# A nanobody against the hydrogenase chaperone HypC

The target has just one histidine, set in a strand at the site where this nanobody is modeled to sit. That target is HypC, a hydrogenase assembly chaperone from Clostridia, and the sequence may represent one domain of it. Every structure here is computed rather than measured, so read each effect on binding as a prediction.

Target sequence: MCVALPGKIVELNGNLATVDFNGNKVVADSGLVNVAIGDNVLVHAGCIIQKMDDKLANEMNELFNEIEGLSI

Starting nanobody: QVQLQESGGGSVQPGGSLTLSCAASGYTSNIFLMGWFRQAPGKENEGVAAIFEIDGATTYADSVKGRFTISRDNAKDTVYLRMNSLKPEDTAIYYCASFQLDLEEQRLLKYWGQGTQVTVSS

Modelled complex:
Amino acid sequence: MCVALPGKIVELNGNLATVDFNGNKVVADSGLVNVAIGDNVLVHAGCIIQKMDDKLANEMNELFNEIEGLSI
Amino acid sequence: QVQLQESGGGSVQPGGSLTLSCAASGYTSNIFLMGWFRQAPGKENEGVAAIFEIDGATTYADSVKGRFTISRDNAKDTVYLRMNSLKPEDTAIYYCASFQLDLEEQRLLKYWGQGTQVTVSS
């Protein structure tokens, strides 16, 4: 996973977080960012790199939908 | 807070090549994505190519895959779009865009250039 996508934390186990991307669950390293279950996060290269509120997560999802339009 | 300047547009014959550049200036440290979009006469704006700051990953519209290449000069906050094998349907105004995260305000900041015309005609 080279491209950052917004996801939601659904499980924490030590420095590992399970992040849900619209039903696709991926384990990411949470050691760089303090996170909690329910947080919206950006994941890059298996690491959580950014926490965001619901409004920003929605704006990011809208942008990624525009970018997905690049793959017609 | 970010200013984008496109250059490199022009007129070419079908099969020709052009390279567009977009220089970003101002507060560029929070850019997470830069890209090219285009708008042909009478059509909606469509994405062409994008490049992610963090890892340099690229994505392309299906209509340009194999013909266009987006790249970035990390030292100058400049992205390029090399366009090969140009077709008349590539005729459009091409816009550079940058997308930044404002962590304090929890906002996605979108900045657009003024556009550069690309015309492909025989």

Numbering runs sequentially along each chain, not by an antibody scheme. At the start, the binder's CDR2 loop rests against the histidine, H44, and reaches the target's V3, F64 and L70. CDR1 and CDR3 cover a helical stretch that includes L56, M60 and L63. Each design is compared with the parent sequence, meaning the best one so far. Edits are always in the binder.

## CDR1 and CDR3 along the helical stretch

Will F32Y/K110R let the binder engage the target more strongly?

Prediction: Yes, more strongly. In CDR1, F32 lies against the target's M60 and L63. Tyrosine keeps those contacts, reaches A4 and hydrogen-bonds to its backbone. In CDR3, K110 has no lasting partner, whereas arginine forms a salt bridge with the target's E66. Either edit could supply the gain, which comes even though the binder's R107 now sits near the target's similarly charged K55. Both edits enter the parent sequence.

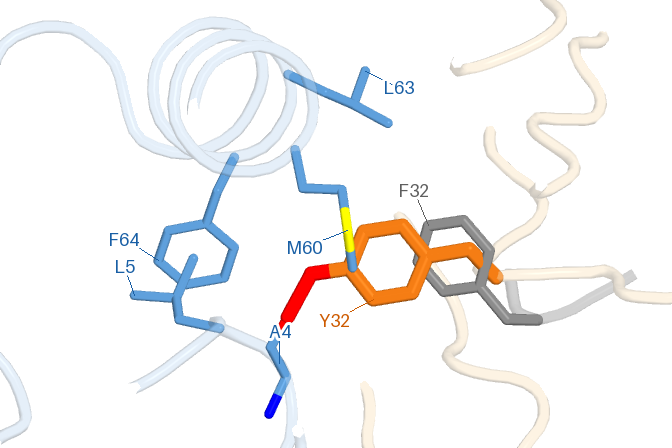
F32Y near A4, M60, L63 and F64, with the old side chain in gray, the new one in orange and the target's residues in blue. In every panel, a dashed line is a polar contact in that particular model; the text follows the consensus of the predictions, so the two can differ.

Does L108Q loosen the binder's hold on the target?

Prediction: Yes, the hold is greatly reduced. L108, in CDR3, rests on the target's E59 and L63, while its backbone hydrogen-bonds to E59. With glutamine, no reliable pose emerges to inspect. A polar amide is probably a poor replacement for leucine on this oily surface, and L108 stays.

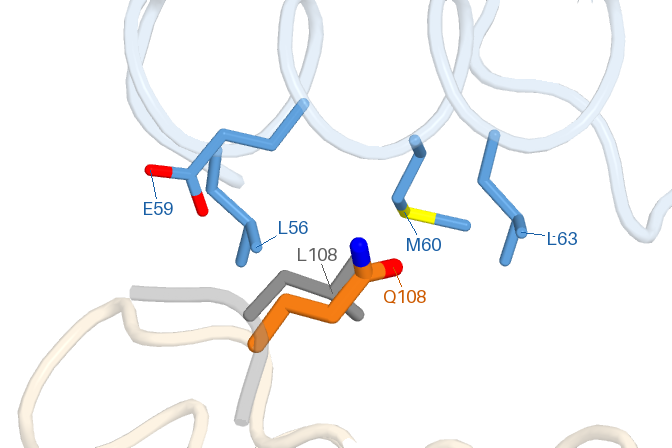
L108Q beside the target's L56, E59, M60 and L63.

Does Y32L/Q106A hurt binding?

Prediction: Yes, it hurts badly, and the binder cannot be placed with confidence. Leucine lacks the ring and hydroxyl with which Y32 meets the target's A4, M60 and L63. Alanine removes most of Q106, a CDR3 residue that lies on M52, D53 and L56 and hydrogen-bonds to the D53 backbone. Either loss could be responsible, and neither edit is kept.

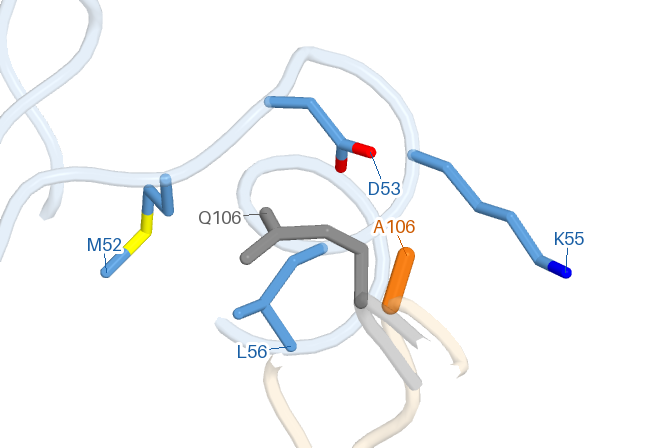
Q106A with the target's M52, D53, K55 and L56.

Does R107L/L108I improve recognition of the target?

Prediction: No, recognition worsens. Leucine at 107 removes the positive charge near the target's K55 but only grazes L56 and E59. I108 keeps leucine's contacts and adds M60, while the binder's Q106 slips off M52. The contacts offer no clear reason for the decline, and the parent sequence stands.

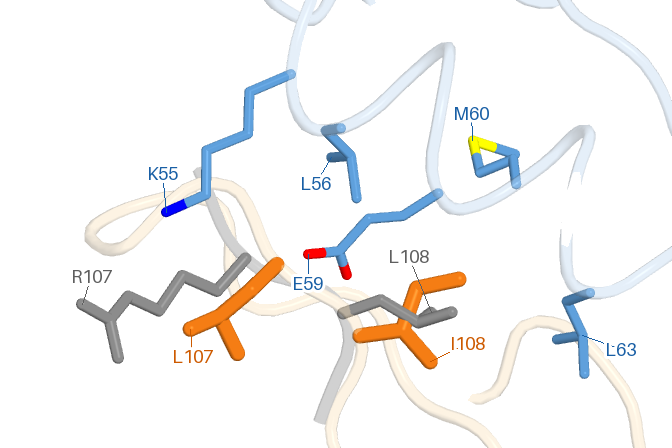
R107L/L108I facing the target's K55, L56, E59, M60 and L63.

Is binding gained or reduced with Y32F/R107N?

Prediction: Reduced. F32 covers the target's M60, L63 and F64, but without a hydroxyl it gives up the hydrogen bond to A4. N107 just brushes K55 and L56, and the binder's L33 leaves I67. The missing hydroxyl is a plausible cause, although both designs that replace R107 fare worse, so the arginine may matter too. Both edits are dropped.

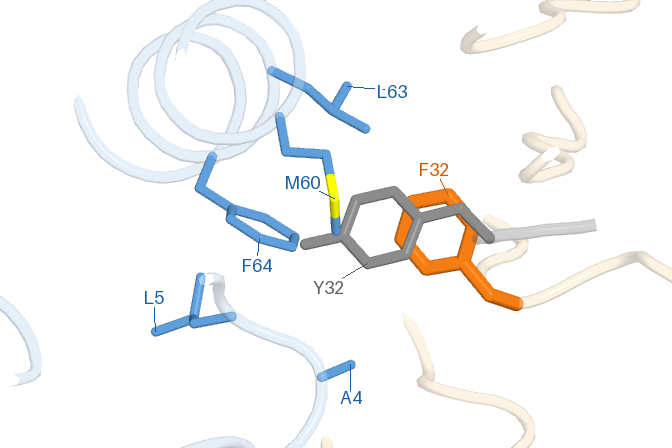
Y32F among the target's A4, L5, M60, L63 and F64.

Will L108S give stronger engagement?

Prediction: No, weaker. Serine keeps the backbone hydrogen bond to the target's E59 and adds one from its side chain, but it no longer covers L63. The binder's L101 and Q106 also lose their packing against L56, despite some new contacts elsewhere. Together with the glutamine result, this suggests that polar groups cannot make up for leucine's nonpolar fit. L108 remains.

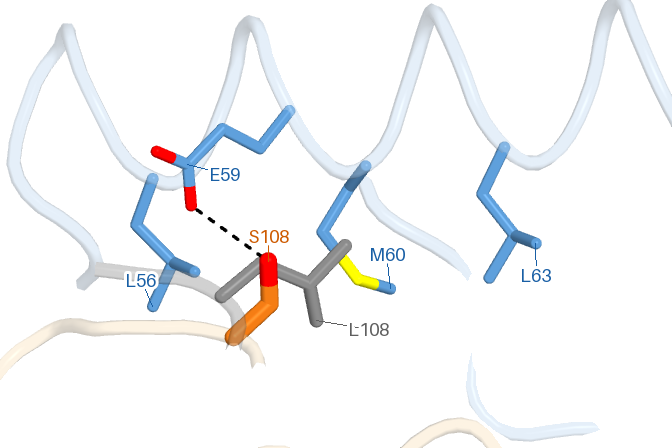
L108S next to the target's L56, E59, M60 and L63.

## CDR2 and CDR3 across the site

Does F52Y weaken the hold?

Prediction: No, the hold is about the same. F52, in CDR2, leans on the target's F64. Tyrosine does likewise and also touches V3, but its hydroxyl finds no partner. The shared ring seems to do the work, and the parent sequence keeps phenylalanine.

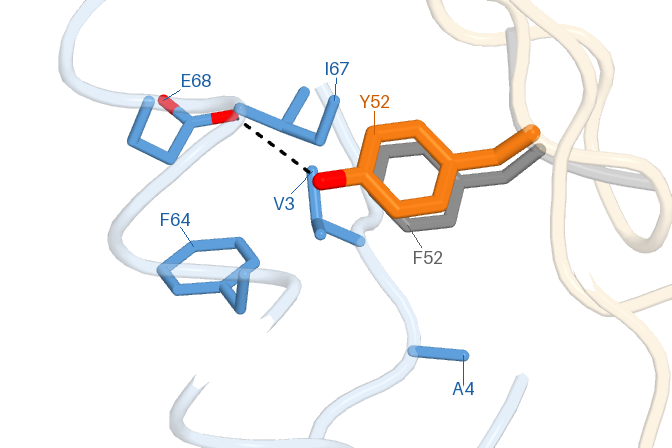
F52Y near the target's V3, A4, F64, I67 and E68.

Is E105K/R110Y harmful to binding?

Prediction: Yes, it hurts binding. In CDR3, E105 only skims the target's K55, and lysine makes no lasting contact. Y110 gives up arginine's salt bridge with E66 for a glancing touch on E59. The lost charge pair is the likelier cause, though reversing the charge at 105 near a target lysine may contribute. Neither edit goes forward.

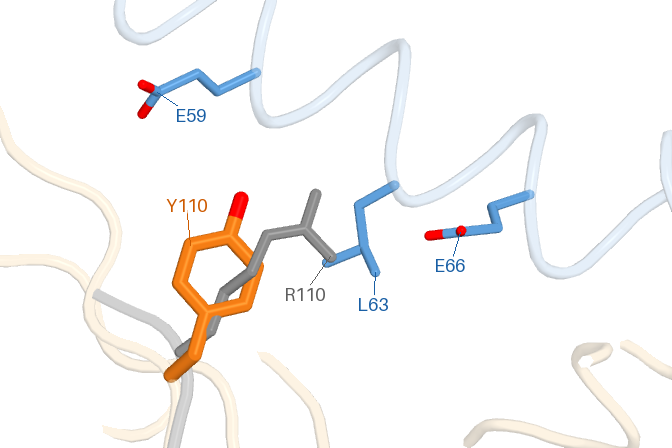
R110Y opposite the target's E59, L63 and E66.

Does L103Q/Q106K confer better recognition?

Prediction: No, recognition is far worse, and no dependable pose is found. In the parent sequence, L103 of CDR3 rests on the target's Q50, and Q106 fits against M52, D53 and L56. Lysine is longer than glutamine and would bring positive charge toward the target's K51 and K55. Both designs that replace Q106 fail to settle, which casts suspicion on that position, but each carries another edit. This pair is discarded.

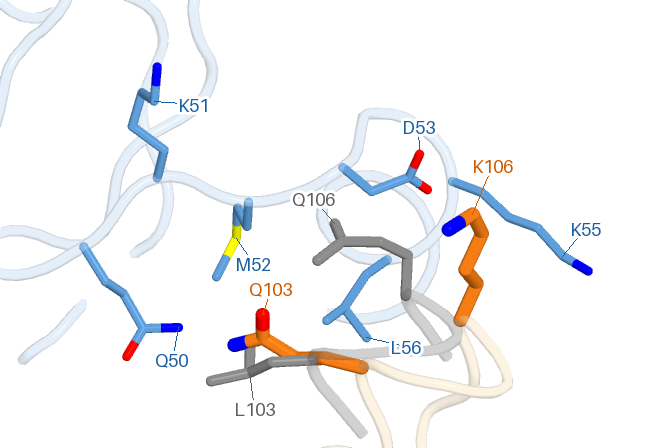
L103Q/Q106K along the target's Q50, K51, M52, D53, K55 and L56.

Is binding gained or lost with I54E?

Prediction: Gained. In CDR2, I54 lies against the target's H44 and I49. Glutamate lets go of I49 but stays on H44 and hydrogen-bonds to it. A carboxylate is a good acceptor for a histidine's ring NH, which probably explains the benefit of this lone edit. In CDR3, the L103 backbone also gains a hydrogen bond to Q50, and Q106 gains one to the K51 backbone. E54 joins the parent sequence.

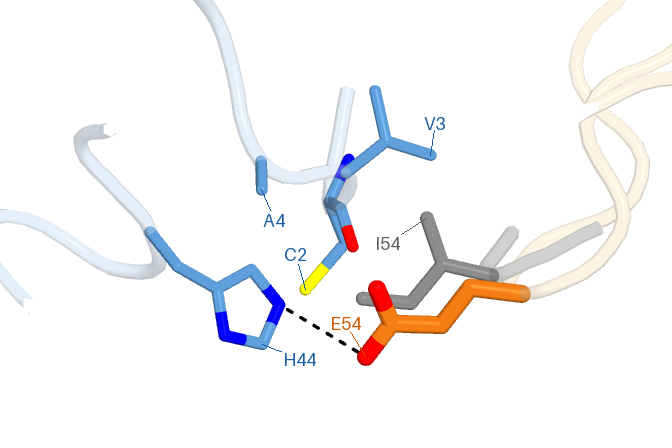
I54E near the target's C2, V3, A4 and H44, with the old binder laid onto the new pose.

Will F52Y/L101I make the binder engage more strongly?

Prediction: No, less strongly. Y52 keeps the target's V3 and F64, adds I67 and now hydrogen-bonds to E68. I101, in CDR3, retains L56 and adds M60. Elsewhere, however, the binder's Y32 leaves F64, F37 leaves I67, and L103 loses its hydrogen bond to Q50. F52Y was neutral in an earlier background, so the branched isoleucine may be disturbing the fit, but it is never tested alone. The parent sequence is unchanged.

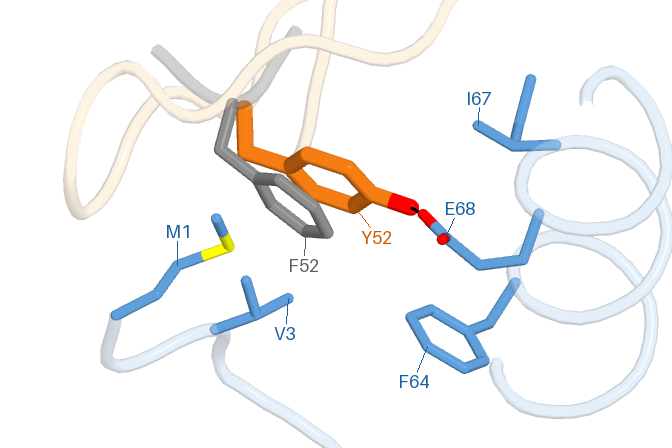
F52Y with the target's M1, V3, F64, I67 and E68.

Does L103V reduce the hold on the target?

Prediction: No, the hold is essentially unaffected. L103 rests on the target's Q50 and hydrogen-bonds to it through the backbone. The shorter valine trades both for contact with L42. Leucine's exact shape seems unimportant here, but valine offers no advantage and is not adopted.

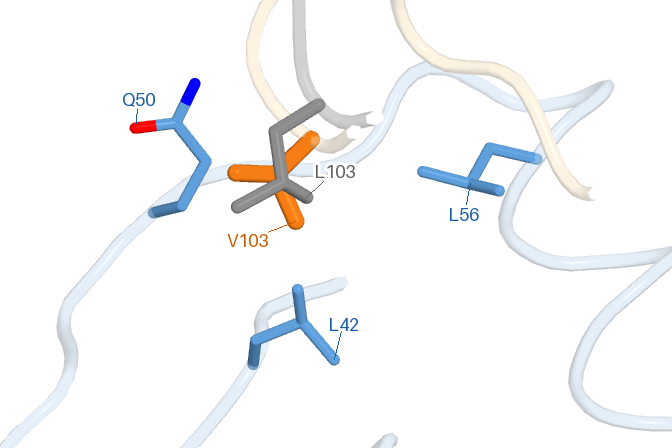
L103V near the target's L42, Q50 and L56.

Does A50T/L103R hurt binding?

Prediction: No, it helps. R103 keeps the backbone hydrogen bond to the target's Q50 and adds one from its side chain, a natural pairing of arginine donor and amide acceptor. In CDR2, A50 sits on the target's I67, whereas threonine only brushes I67 and L70. The binder's T59, Y60 and K65 now meet S71 in the target's tail, with Y60 bonding backbone to backbone, while F52 leaves F64. The gain could come from either region, and both edits enter the parent sequence.

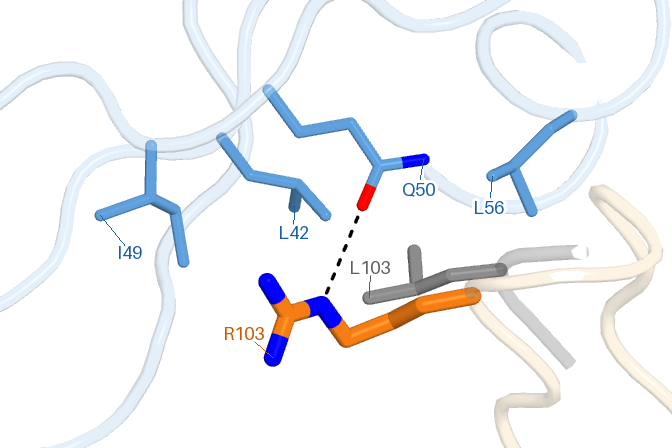
L103R beside the target's L42, I49, Q50 and L56.

## The three loops and the target's chain ends

Does N30D/E105R improve recognition?

Prediction: No; recognition is about the same. Neither position 30 in CDR1 nor 105 in CDR3 holds a steady contact with the target, before or after. That probably explains why changing their charges matters so little. The parent sequence stays as it is.

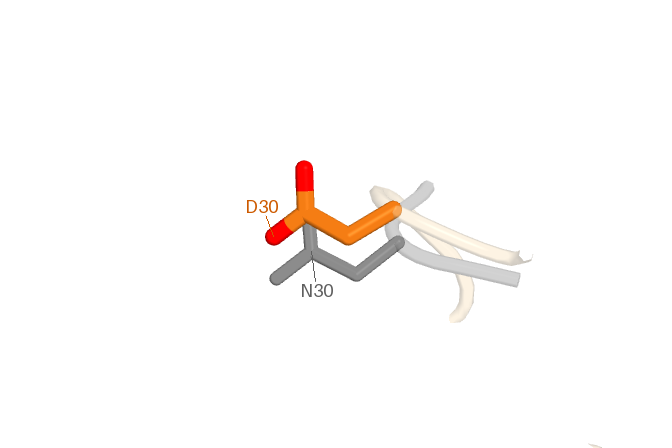
N30D, with no target residue close enough to be drawn.

Is binding gained or reduced with L33Y/F52Q?

Prediction: Reduced. In CDR1, the larger Y33 moves from the target's L63 to F64 and I67. Q52 keeps V3 but loses M1, and the binder's D55 loses its hydrogen bond to the C2 backbone. Replacing a ring with an amide may loosen the grip on this nonpolar N-terminus, though the added bulk at 33 could also be responsible. Both edits are set aside.

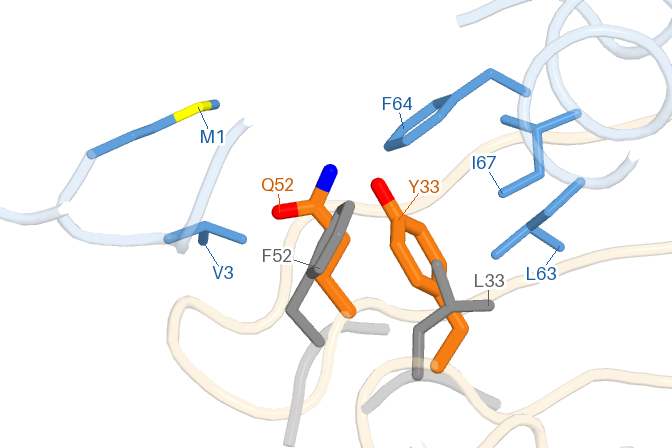
L33Y/F52Q among the target's M1, V3, L63, F64 and I67.

Will T50A/R103F strengthen engagement?

Prediction: No, it weakens it. Alanine returns to the target's I67, and F103 spreads over L42, Q50, M52 and L56. However, the hydrogen bonds from position 103 to Q50 disappear, as does the bond from the binder's D55 to the C2 backbone. Broader nonpolar contact apparently fails to compensate, although the two edits cannot be separated here. T50 and R103 stay.

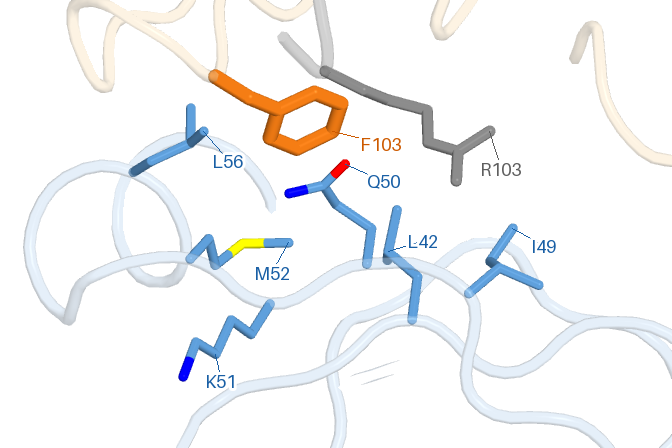
R103F against the target's L42, I49, Q50, K51, M52 and L56.

Does Y32V/E54Q loosen the hold?

Prediction: Yes, by a large margin. Y32 spans the target's A4, M60, L63 and F64 and bonds to the A4 backbone, while valine reaches only M60. Q54 is about the size of glutamate but lacks its charge, and the hydrogen bond to H44 fades to a slight touch. Both losses plausibly contribute, and neither edit is retained.

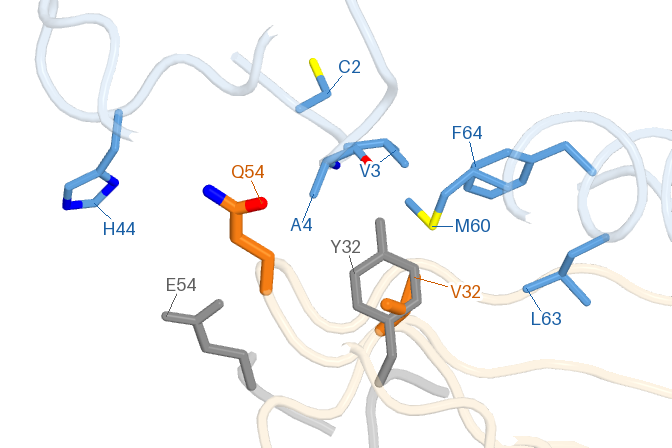
Y32V/E54Q near the target's C2, V3, A4, H44, M60, L63 and F64.

Does R103F/E105N harm binding?

Prediction: Yes, it hurts. F103 again covers the target's L42, Q50, M52 and L56 without hydrogen-bonding to Q50, and the binder's D55 again loses its bond to C2. Position 105 remains out of steady contact. Since both designs with F103 decline, that edit is the likely cause. The parent sequence stands.

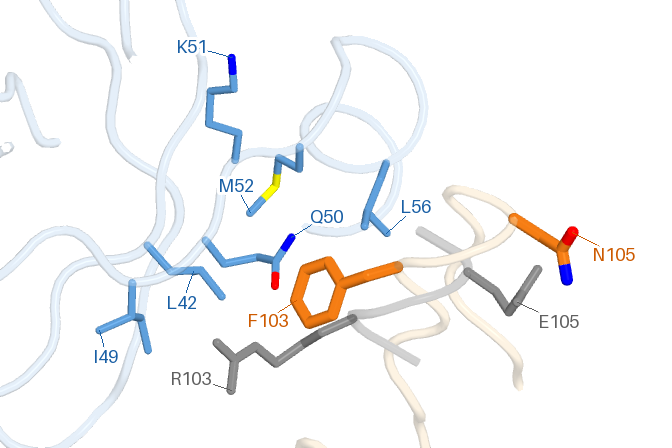
R103F/E105N by the target's L42, I49, Q50, K51, M52 and L56.

Does T59V confer improved recognition?

Prediction: No, recognition worsens sharply. T59, in CDR2, lies on the target's L70 and S71. Valine has nearly the same shape, with a methyl in place of the hydroxyl, yet it shifts to I67 and L70. The binder's Y60 loses its backbone hydrogen bond with S71, Y32 leaves L63, and F52 leaves M1. Threonine makes no evident hydrogen bond to the target itself, so its role may be to keep the tail and binder aligned. T59 stays.

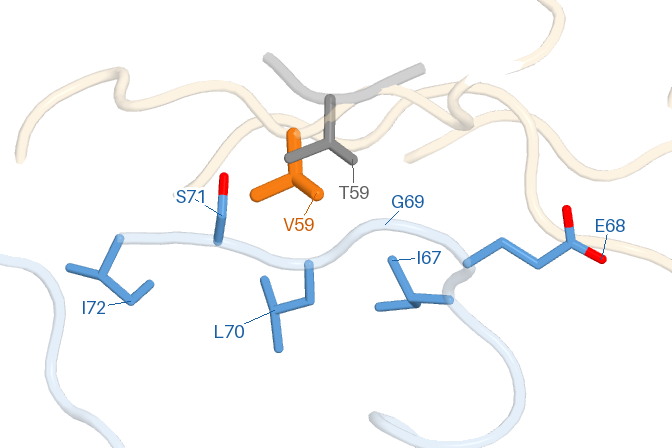
T59V along the target's tail, from I67 through L70 and S71 to I72.

## The whole interface

The best design carries F32Y/A50T/I54E/L103R/K110R. It is predicted to bind far better than the starting nanobody, with moderate confidence in the modeled interface.

Final sequence: QVQLQESGGGSVQPGGSLTLSCAASGYTSNIYLMGWFRQAPGKENEGVATIFEEDGATTYADSVKGRFTISRDNAKDTVYLRMNSLKPEDTAIYYCASFQLDREEQRLLRYWGQGTQVTVSS

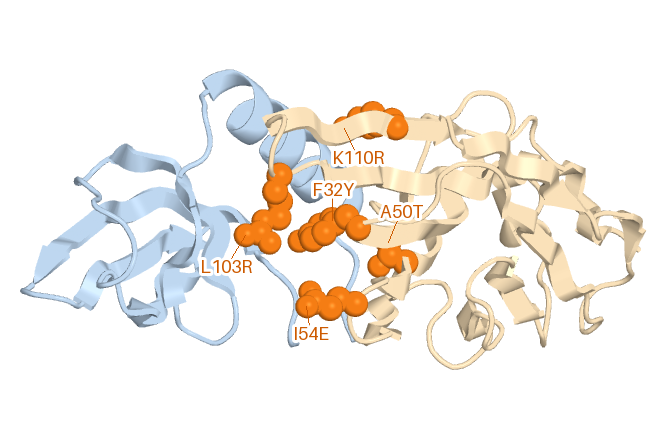
The final complex, with the target in pale blue, the binder in pale orange and the side chains that differ from the start as orange spheres.

What does this target want from a binder? The predictions favor nonpolar cover over its L56, M60, L63 and F64, supplied by the binder's Y32, L33, F99, L101 and L108. Position 108 does best as leucine, and 32 as tyrosine, whose hydroxyl can reach the A4 backbone. An aromatic ring at 52 suits the target's nonpolar N-terminus.

Around that core, the predictions favor well-matched polar partners: glutamate at 54 for the target's H44, arginine at 103 for Q50, glutamine at 106 for the K51 and D53 backbone, and arginine at 110 for E66. Threonine at 59 appears to support the pairing with the target's tail. Edits made alone back the choices at 54, 59 and 108, while most of the others rest on paired edits.

The predictions argue against polar side chains at 108, smaller aliphatic ones at 32, phenylalanine at 103, valine at 59 and replacement of Q106. Changing charges at 30 and 105, which make no steady contact in the final model, offers no predicted gain.